The binder covered a mostly helical surface of an Hpt domain-containing protein from unclassified Lachnospiraceae, where nonpolar side chains lay among polar and charged ones. All structures and binding effects described here were computed, and none was measured.

Target sequence: MTLREFYDKNGSLDSMMATIPSEAAILRLLGMLTKDETLEELKNAVEANDAPLAFRAAHTLKGTLMNLQITGVQKKASDVTEALRNASSVDEAAMLLPILEEDYHDMMEDLKELLASSAS

Starting design, a 93-residue minibinder: MPLDPDDTPEEKRDYVRANFPLLAELAYLIGKWWLGRSDDEAAGAPFSPAERRRRLRGFKRFAREFLRDYEEYLSPDDLRRLKRVFRRLAAAN

In silico complex, binder last:
Amino acid sequence: MTLREFYDKNGSLDSMMATIPSEAAILRLLGMLTKDETLEELKNAVEANDAPLAFRAAHTLKGTLMNLQITGVQKKASDVTEALRNASSVDEAAMLLPILEEDYHDMMEDLKELLASSAS
Amino acid sequence: MPLDPDDTPEEKRDYVRANFPLLAELAYLIGKWWLGRSDDEAAGAPFSPAERRRRLRGFKRFAREFLRDYEEYLSPDDLRRLKRVFRRLAAAN
Repeated sequence: MTLREFYDKNGSLDSMMATIPSEAAILRLLGMLTKDETLEELKNAVEANDAPLAFRAAHTLKGTLMNLQITGVQKKASDVTEALRNASSVDEAAMLLPILEEDYHDMMEDLKELLASSAS
Repeated sequence: MPLDPDDTPEEKRDYVRANFPLLAELAYLIGKWWLGRSDDEAAGAPFSPAERRRRLRGFKRFAREFLRDYEEYLSPDDLRRLKRVFRRLAAAN
């Protein structure tokens, strides 16, 4: 999988290149995402019925994806963020979270393939 | 690297502090790119003095704007770390 192919499925390479016109730098930034624990923090907060904590995790995840121009998953993270904004319960977010998790997982599988190909 | 314009100042602060490792790496890599230290650039002839000055000006403008945009939201420790990154890049040029 190439960087172009990854972004064709998951976001905008043109936007990412406008931020930093270096494929090597983009690959390094994407590598940091494989170490990111924010989705797990969001899942744990929802399971604990902690809407304020879940909001902060969803909002952080949305921002991370926005900065990496992973716009497909970022839209789902935004939906969860808005469901949690000033929310008294996690119920709406819990309904949306499986959709975000699936899209994030699919993106992460693509990313792992991309990074394995680039290390060669 | 835009902050979400719909975020409150507190939300921007939470995001910036939670994402500082990513933001710092981004600042470092963009700074390297301005100074001609990108991995994508083939080994080649040294930059002319005029080209080196232009790249240094671009780097300094980038660093100033990055700090202006994020300074309010960074912890004092992270602000010091970020300023140190930019000073080290400038000194290595």

The binder's first helix ran across the target from Phe55 and Arg85, past Thr60, Gly63 and Thr64, to Ile20, Ala25 and Leu29. Loops at either end of that helix added contacts. Each mutant was made from the best design so far, called the reference, and compared with it.

## Mutant 1: D4E

D4E ranked level with the starting design. In the binder's N-terminal loop, Asp4 had formed a salt bridge with target Lys62, whereas the longer Glu4 lay against Lys62 and Met66. The exchange of an ion pair for packing brought no net gain, and Asp4 was kept.

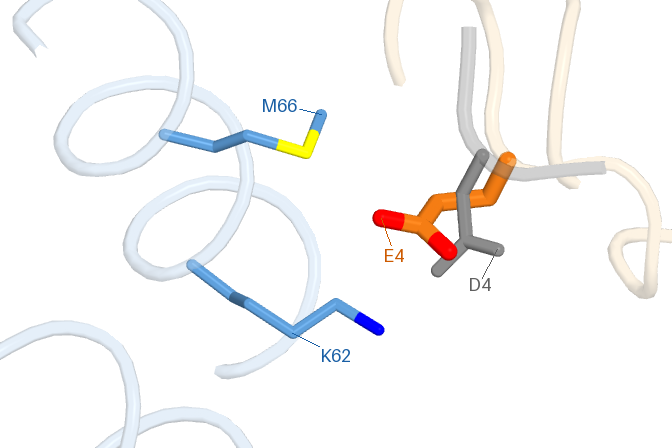
D4E is shown with target Lys62 and Met66, with the old side chain gray, the new one orange and target residues blue. Only one of the repeated predictions is pictured each time, with dashes for its possible hydrogen bonds; the description keeps to bonds found in a majority of the models.

## Mutant 2: D39N

D39N made no appreciable difference to predicted binding. Both Asp39 and Asn39, in the loop after the binder's first helix, only grazed target Ala24. The charge apparently mattered little at this peripheral site, and the reference stood.

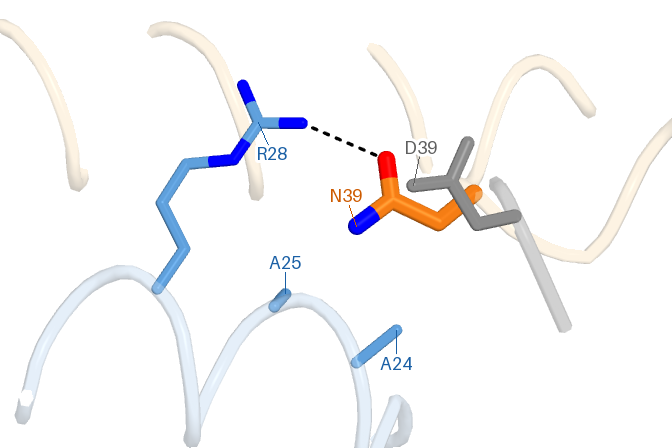
D39N is shown near target Ala24, Ala25 and Arg28.

## Mutant 3: E11R

E11R was predicted to bind far more weakly and was discarded. Glu11, in the binder's first helix, had rested on target Phe55 and paired with Arg85. The mutant could not be placed reliably on the target. A longer, positive side chain facing Arg85 may have caused repulsion or crowding.

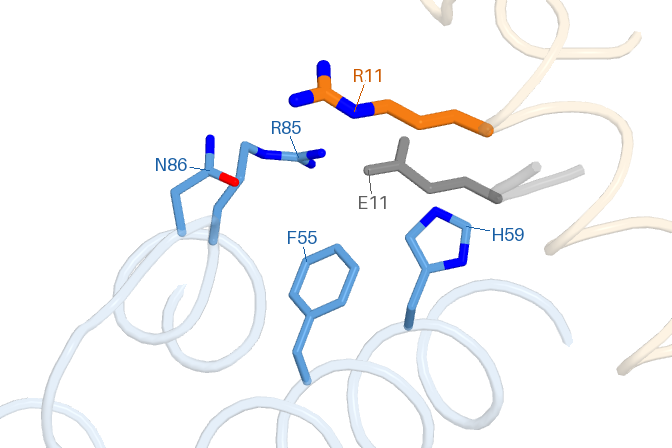
E11R is shown with target Phe55, His59 and Arg85.

## Mutant 4: L29V

L29V ranked far worse. Binder Leu29, late in the first helix, had packed against target Ala25, Arg28 and Leu29, but valine touched Ile20 and Ala25 instead. Shorter and branched next to the backbone, it probably could not fill the same space. Leucine was retained.

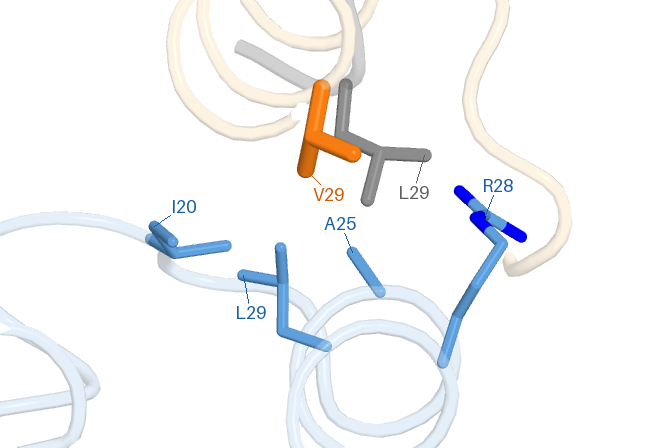
L29V is shown among target Ile20, Ala25, Arg28 and Leu29.

## Mutant 5: P2G

P2G was expected to help binding and became the reference. Pro2, in the binder's N-terminal loop, had only brushed target Met66, while Gly2 made a backbone hydrogen bond to Asn67. Glycine's flexibility may have let the chain settle closer to the target.

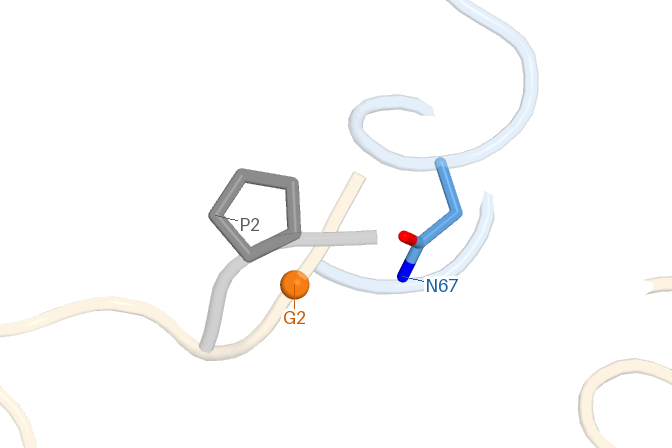
P2G is shown beside target Asn67.

## Mutant 6: Y28W

With Y28W, the ranking was essentially unchanged. Tyr28, in the binder's first helix, had made marginal contact with target Arg28, and tryptophan found no consistent partner. The larger ring seemed to offer nothing at the edge of the interface and was not adopted.

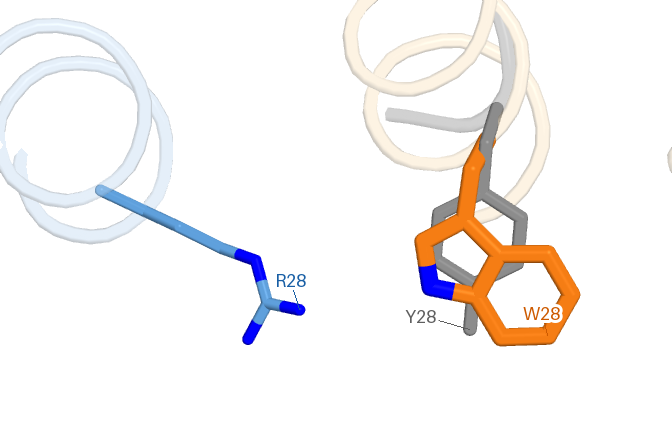
Y28W is shown near target Arg28.

## Mutant 7: L29P

L29P was far inferior by the score. Binder Leu29 had rested on target Ala25 and Leu29 in the reference, and the proline mutant had no dependable bound arrangement. Proline lacks the backbone NH that a helix uses for hydrogen bonding, so it probably distorted the helix as well as removing the packing.

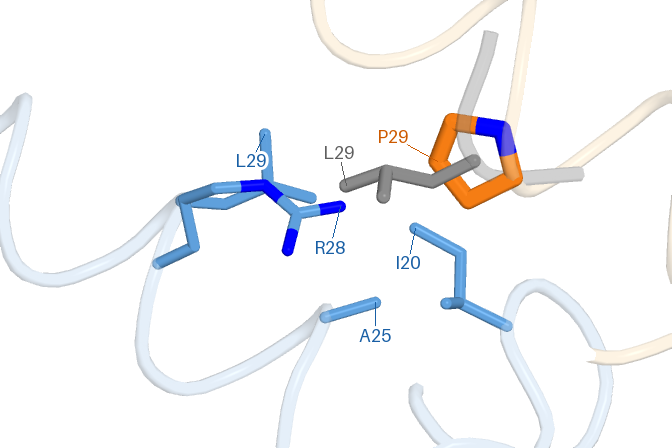
L29P is shown with target Ile20, Ala25, Arg28 and Leu29.

## Mutant 8: L29N

Predicted binding was much weaker with L29N. Asparagine touched target Ile20 and Ala25 and hydrogen-bonded to Arg28, but lost contact with target Leu29. The new bond apparently could not compensate for placing a polar amide in a largely nonpolar patch. The binder again kept its leucine.

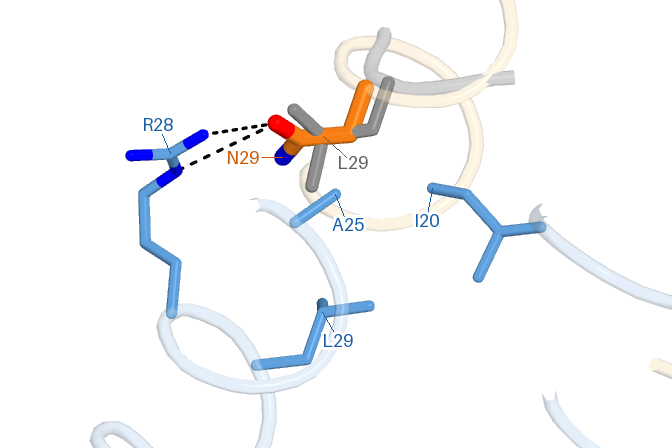
L29N is shown among target Ile20, Ala25, Arg28 and Leu29.

## Mutant 9: E11L

E11L was neither superior nor inferior by the score, and Glu11 stayed. Leucine preserved the contact with target Phe55 but gave up the salt bridge to Arg85. That ion pair therefore appeared dispensable, suggesting that E11R had suffered from what arginine introduced more than from the loss of glutamate.

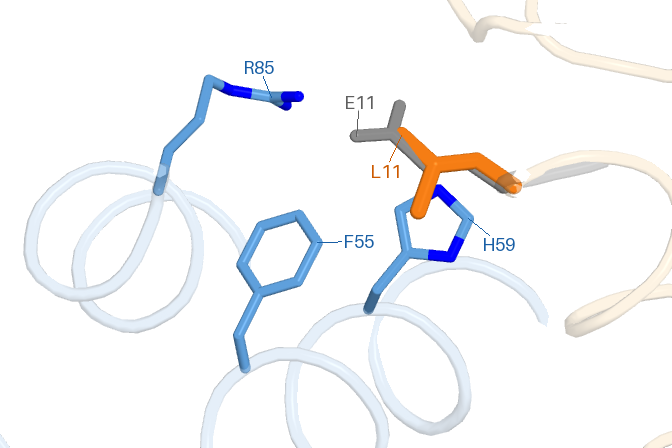
E11L is shown with target Phe55, His59 and Arg85.

## Mutant 10: L26A

L26A ranked better and joined P2G in the reference. Alanine, in the binder's first helix, still touched target Leu29, as leucine had. Binder Leu22 moved from target Thr64 to Leu29, and binder Met1 gained contact with Asn67. These shifts suggested a slight reseating of the binder, although they did not establish the cause of the gain.

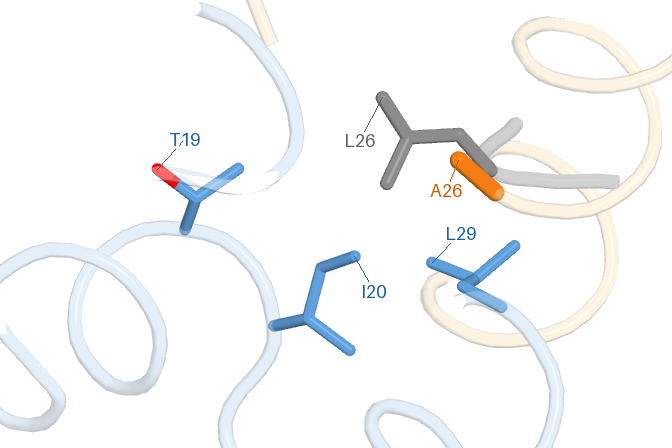
L26A is shown with target Thr19, Ile20 and Leu29.

## Mutant 11: A26F

A26F was expected neither to help nor to hurt, so Ala26 remained. Phenylalanine reached beyond target Leu29 to Met16, Thr19, Asn67 and Leu68. Meanwhile, binder Met1 lost contact with target Thr19, and binder Leu22 with target Leu29, which may have offset the added packing. Since a large ring matched alanine, small size alone could not explain L26A.

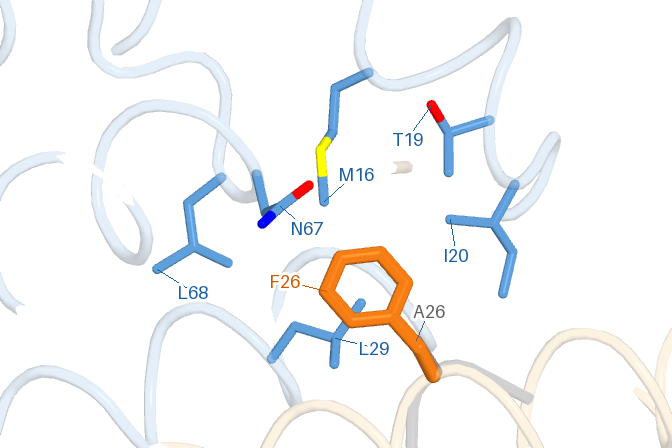
A26F is shown with target Met16, Thr19, Leu29, Asn67 and Leu68.

## Mutant 12: N19K

N19K was predicted to bind more tightly and was carried forward with P2G and L26A. Asn19, in the binder's first helix, had hydrogen-bonded to target Thr64. Lysine instead lay along Thr60, formed a salt bridge with Asp36 and hydrogen-bonded to Thr38. Its length and positive charge plausibly suited this acidic spot. Binder Tyr15 also gained packing against target Thr60 and Thr64, while binder Met1 lost contact with target Thr19.

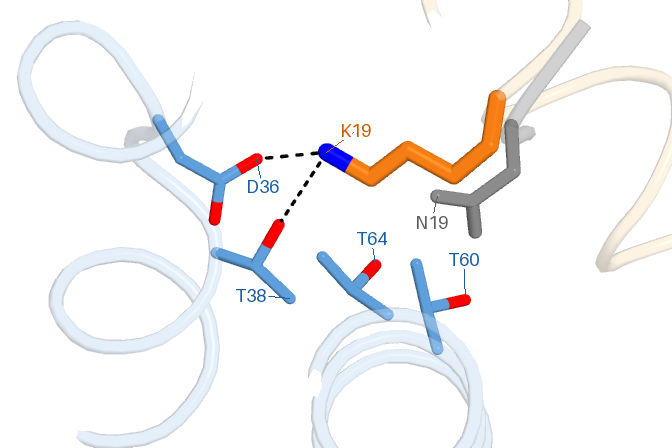
N19K is shown with target Asp36, Thr38, Thr60 and Thr64.

## Mutant 13: Y15H

Y15H was expected to hurt binding severely and was rejected. Tyr15, in the binder's first helix, had covered target Thr60, Gly63 and Thr64, with hydrogen bonds to Asn67 and the backbone of Gly63 and Thr64. Histidine kept only the Gly63 packing and the Asn67 bond. Its smaller, more polar ring probably covered this surface poorly.

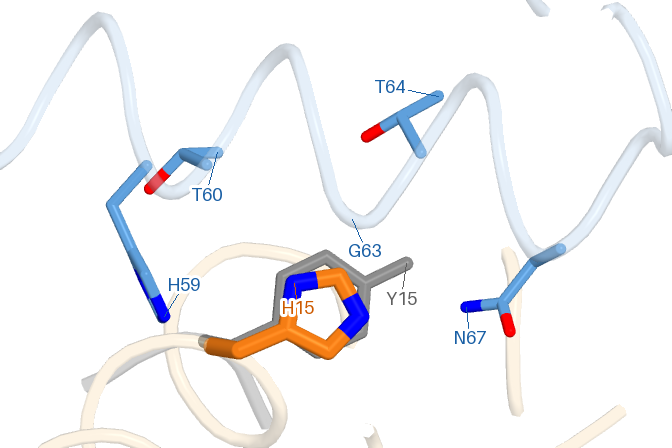
Y15H is shown with target Thr60, Gly63, Thr64 and Asn67.

## Mutant 14: E11P

E11P ranked far worse than the reference. Where binder Glu11 had engaged target Phe55 and Arg85, the mutant yielded no trustworthy complex. Because leucine had been tolerated here, disruption of the helix was a likelier cause than loss of the salt bridge.

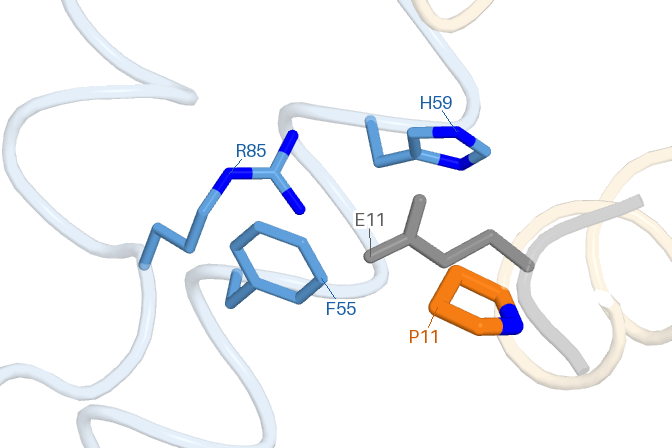
E11P is shown laid onto the earlier design's pose, near target Phe55, His59 and Arg85.

## Mutant 15: Y15F

Y15F was predicted to bind about as well as the reference, which kept Tyr15. Phenylalanine lost tyrosine's hydrogen bonds but still covered target Thr60, Gly63 and Thr64, and binder Met1 regained contact with target Thr19. Together with Y15H, this suggested that the six-membered ring mattered more than the hydrogen bonds.

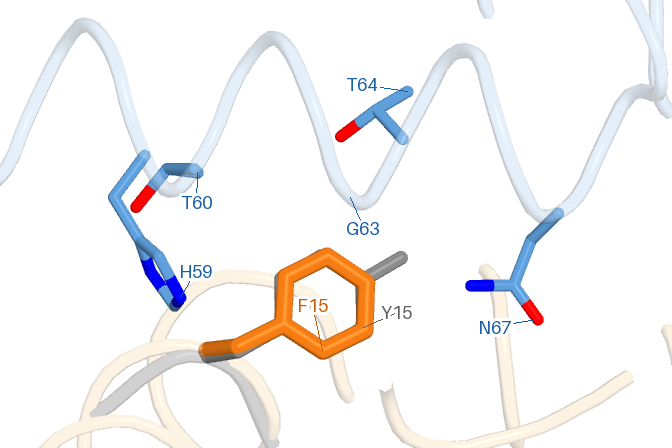
Y15F is shown with target Thr60, Gly63, Thr64 and Asn67.

## Mutant 16: G2P

The reversion G2P scored on a par with the reference, and Gly2 stayed. Proline lost the backbone hydrogen bond to target Asn67 and only skimmed Met66 and Asn67. Binder Met1 and Glu11 picked up contacts with target Thr19 and His59, respectively. Glycine's earlier advantage thus appeared to depend on context, as it was not evident with L26A/N19K present.

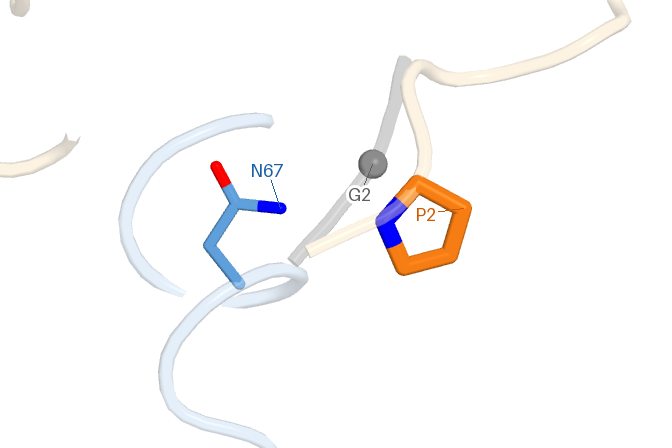
G2P is shown beside target Asn67.

## Mutant 17: L22A

L22A was inferior by the score and was dropped. Leu22, in the binder's first helix, had packed against target Leu29 and Met32, which alanine could scarcely reach. The shorter side chain probably left this hydrophobic patch underfilled.

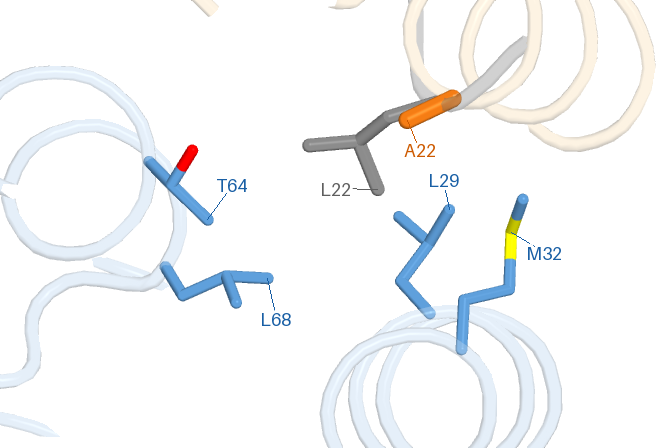
L22A is shown with target Leu29, Met32, Thr64 and Leu68.

## Mutant 18: M1K

M1K was expected to hurt binding, so methionine was retained. At the binder's N-terminus, Met1 had lain against target Asn67, whereas lysine made no lasting contact. The charged side chain presumably favored solvent over this surface.

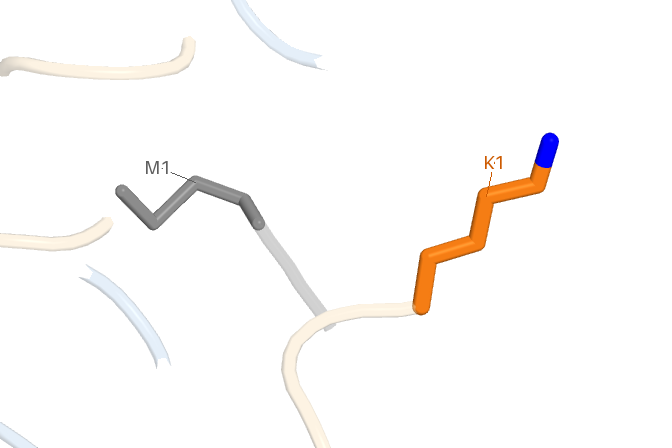
M1K is shown with the old binder laid onto the new pose and no target residue close enough to be drawn.

## Mutant 19: Y15E

Y15E ranked worse and was not kept. Glutamate touched target His59 but lost tyrosine's contacts with Thr60, Gly63, Thr64 and Asn67. Binder Lys19 also lost its Asp36 salt bridge and Thr60 packing, although binder Asp7 gained a salt bridge with target Arg85. The ring at position 15 may therefore have helped to position its neighbors.

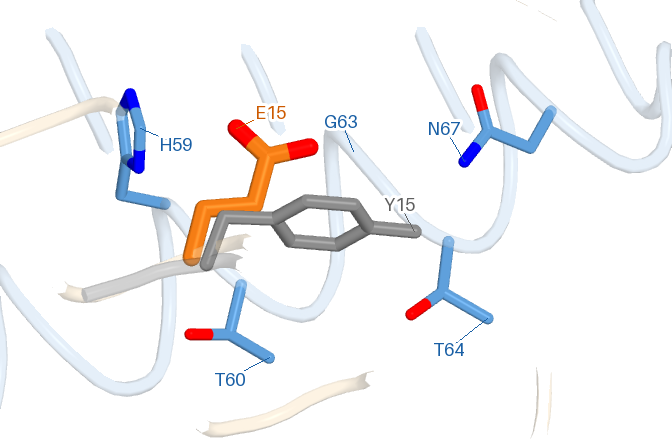
Y15E is shown with target His59, Thr60, Gly63, Thr64 and Asn67.

## Final design and target preferences

The best design carried P2G/N19K/L26A. It ranked far better than the start, and its interface was predicted with confidence.

Final sequence: MGLDPDDTPEEKRDYVRAKFPLLAEAAYLIGKWWLGRSDDEAAGAPFSPAERRRRLRGFKRFAREFLRDYEEYLSPDDLRRLKRVFRRLAAAN

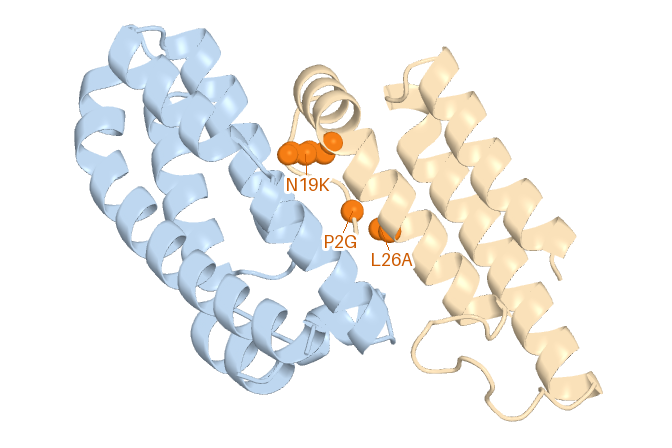
The final complex is shown with the target pale blue, the binder pale orange and the side chains changed by P2G/N19K/L26A as orange spheres.

The predictions favored an intact binder helix with well-fitted nonpolar side chains: leucine at 29 against target Ala25, Arg28 and Leu29, leucine at 22 against target Leu29 and Met32, and tyrosine or phenylalanine at 15 over target Thr60, Gly63 and Thr64. They also favored lysine at 19, reaching target Asp36 and Thr38, and methionine over lysine at 1.

Other binder positions allowed more choice. Position 26 preferred alanine to leucine but accepted phenylalanine, position 11 accepted glutamate or leucine, and glycine at 2 helped only in the starting background. The conservative mutations at 4, 28 and 39 were neutral.

The predictions argued against proline at helical positions 11 and 29, arginine facing target Arg85, and smaller or more polar replacements at 15, 22 and 29. At 15 and 29, preserving the packing appeared to matter more than supplying a hydrogen bond.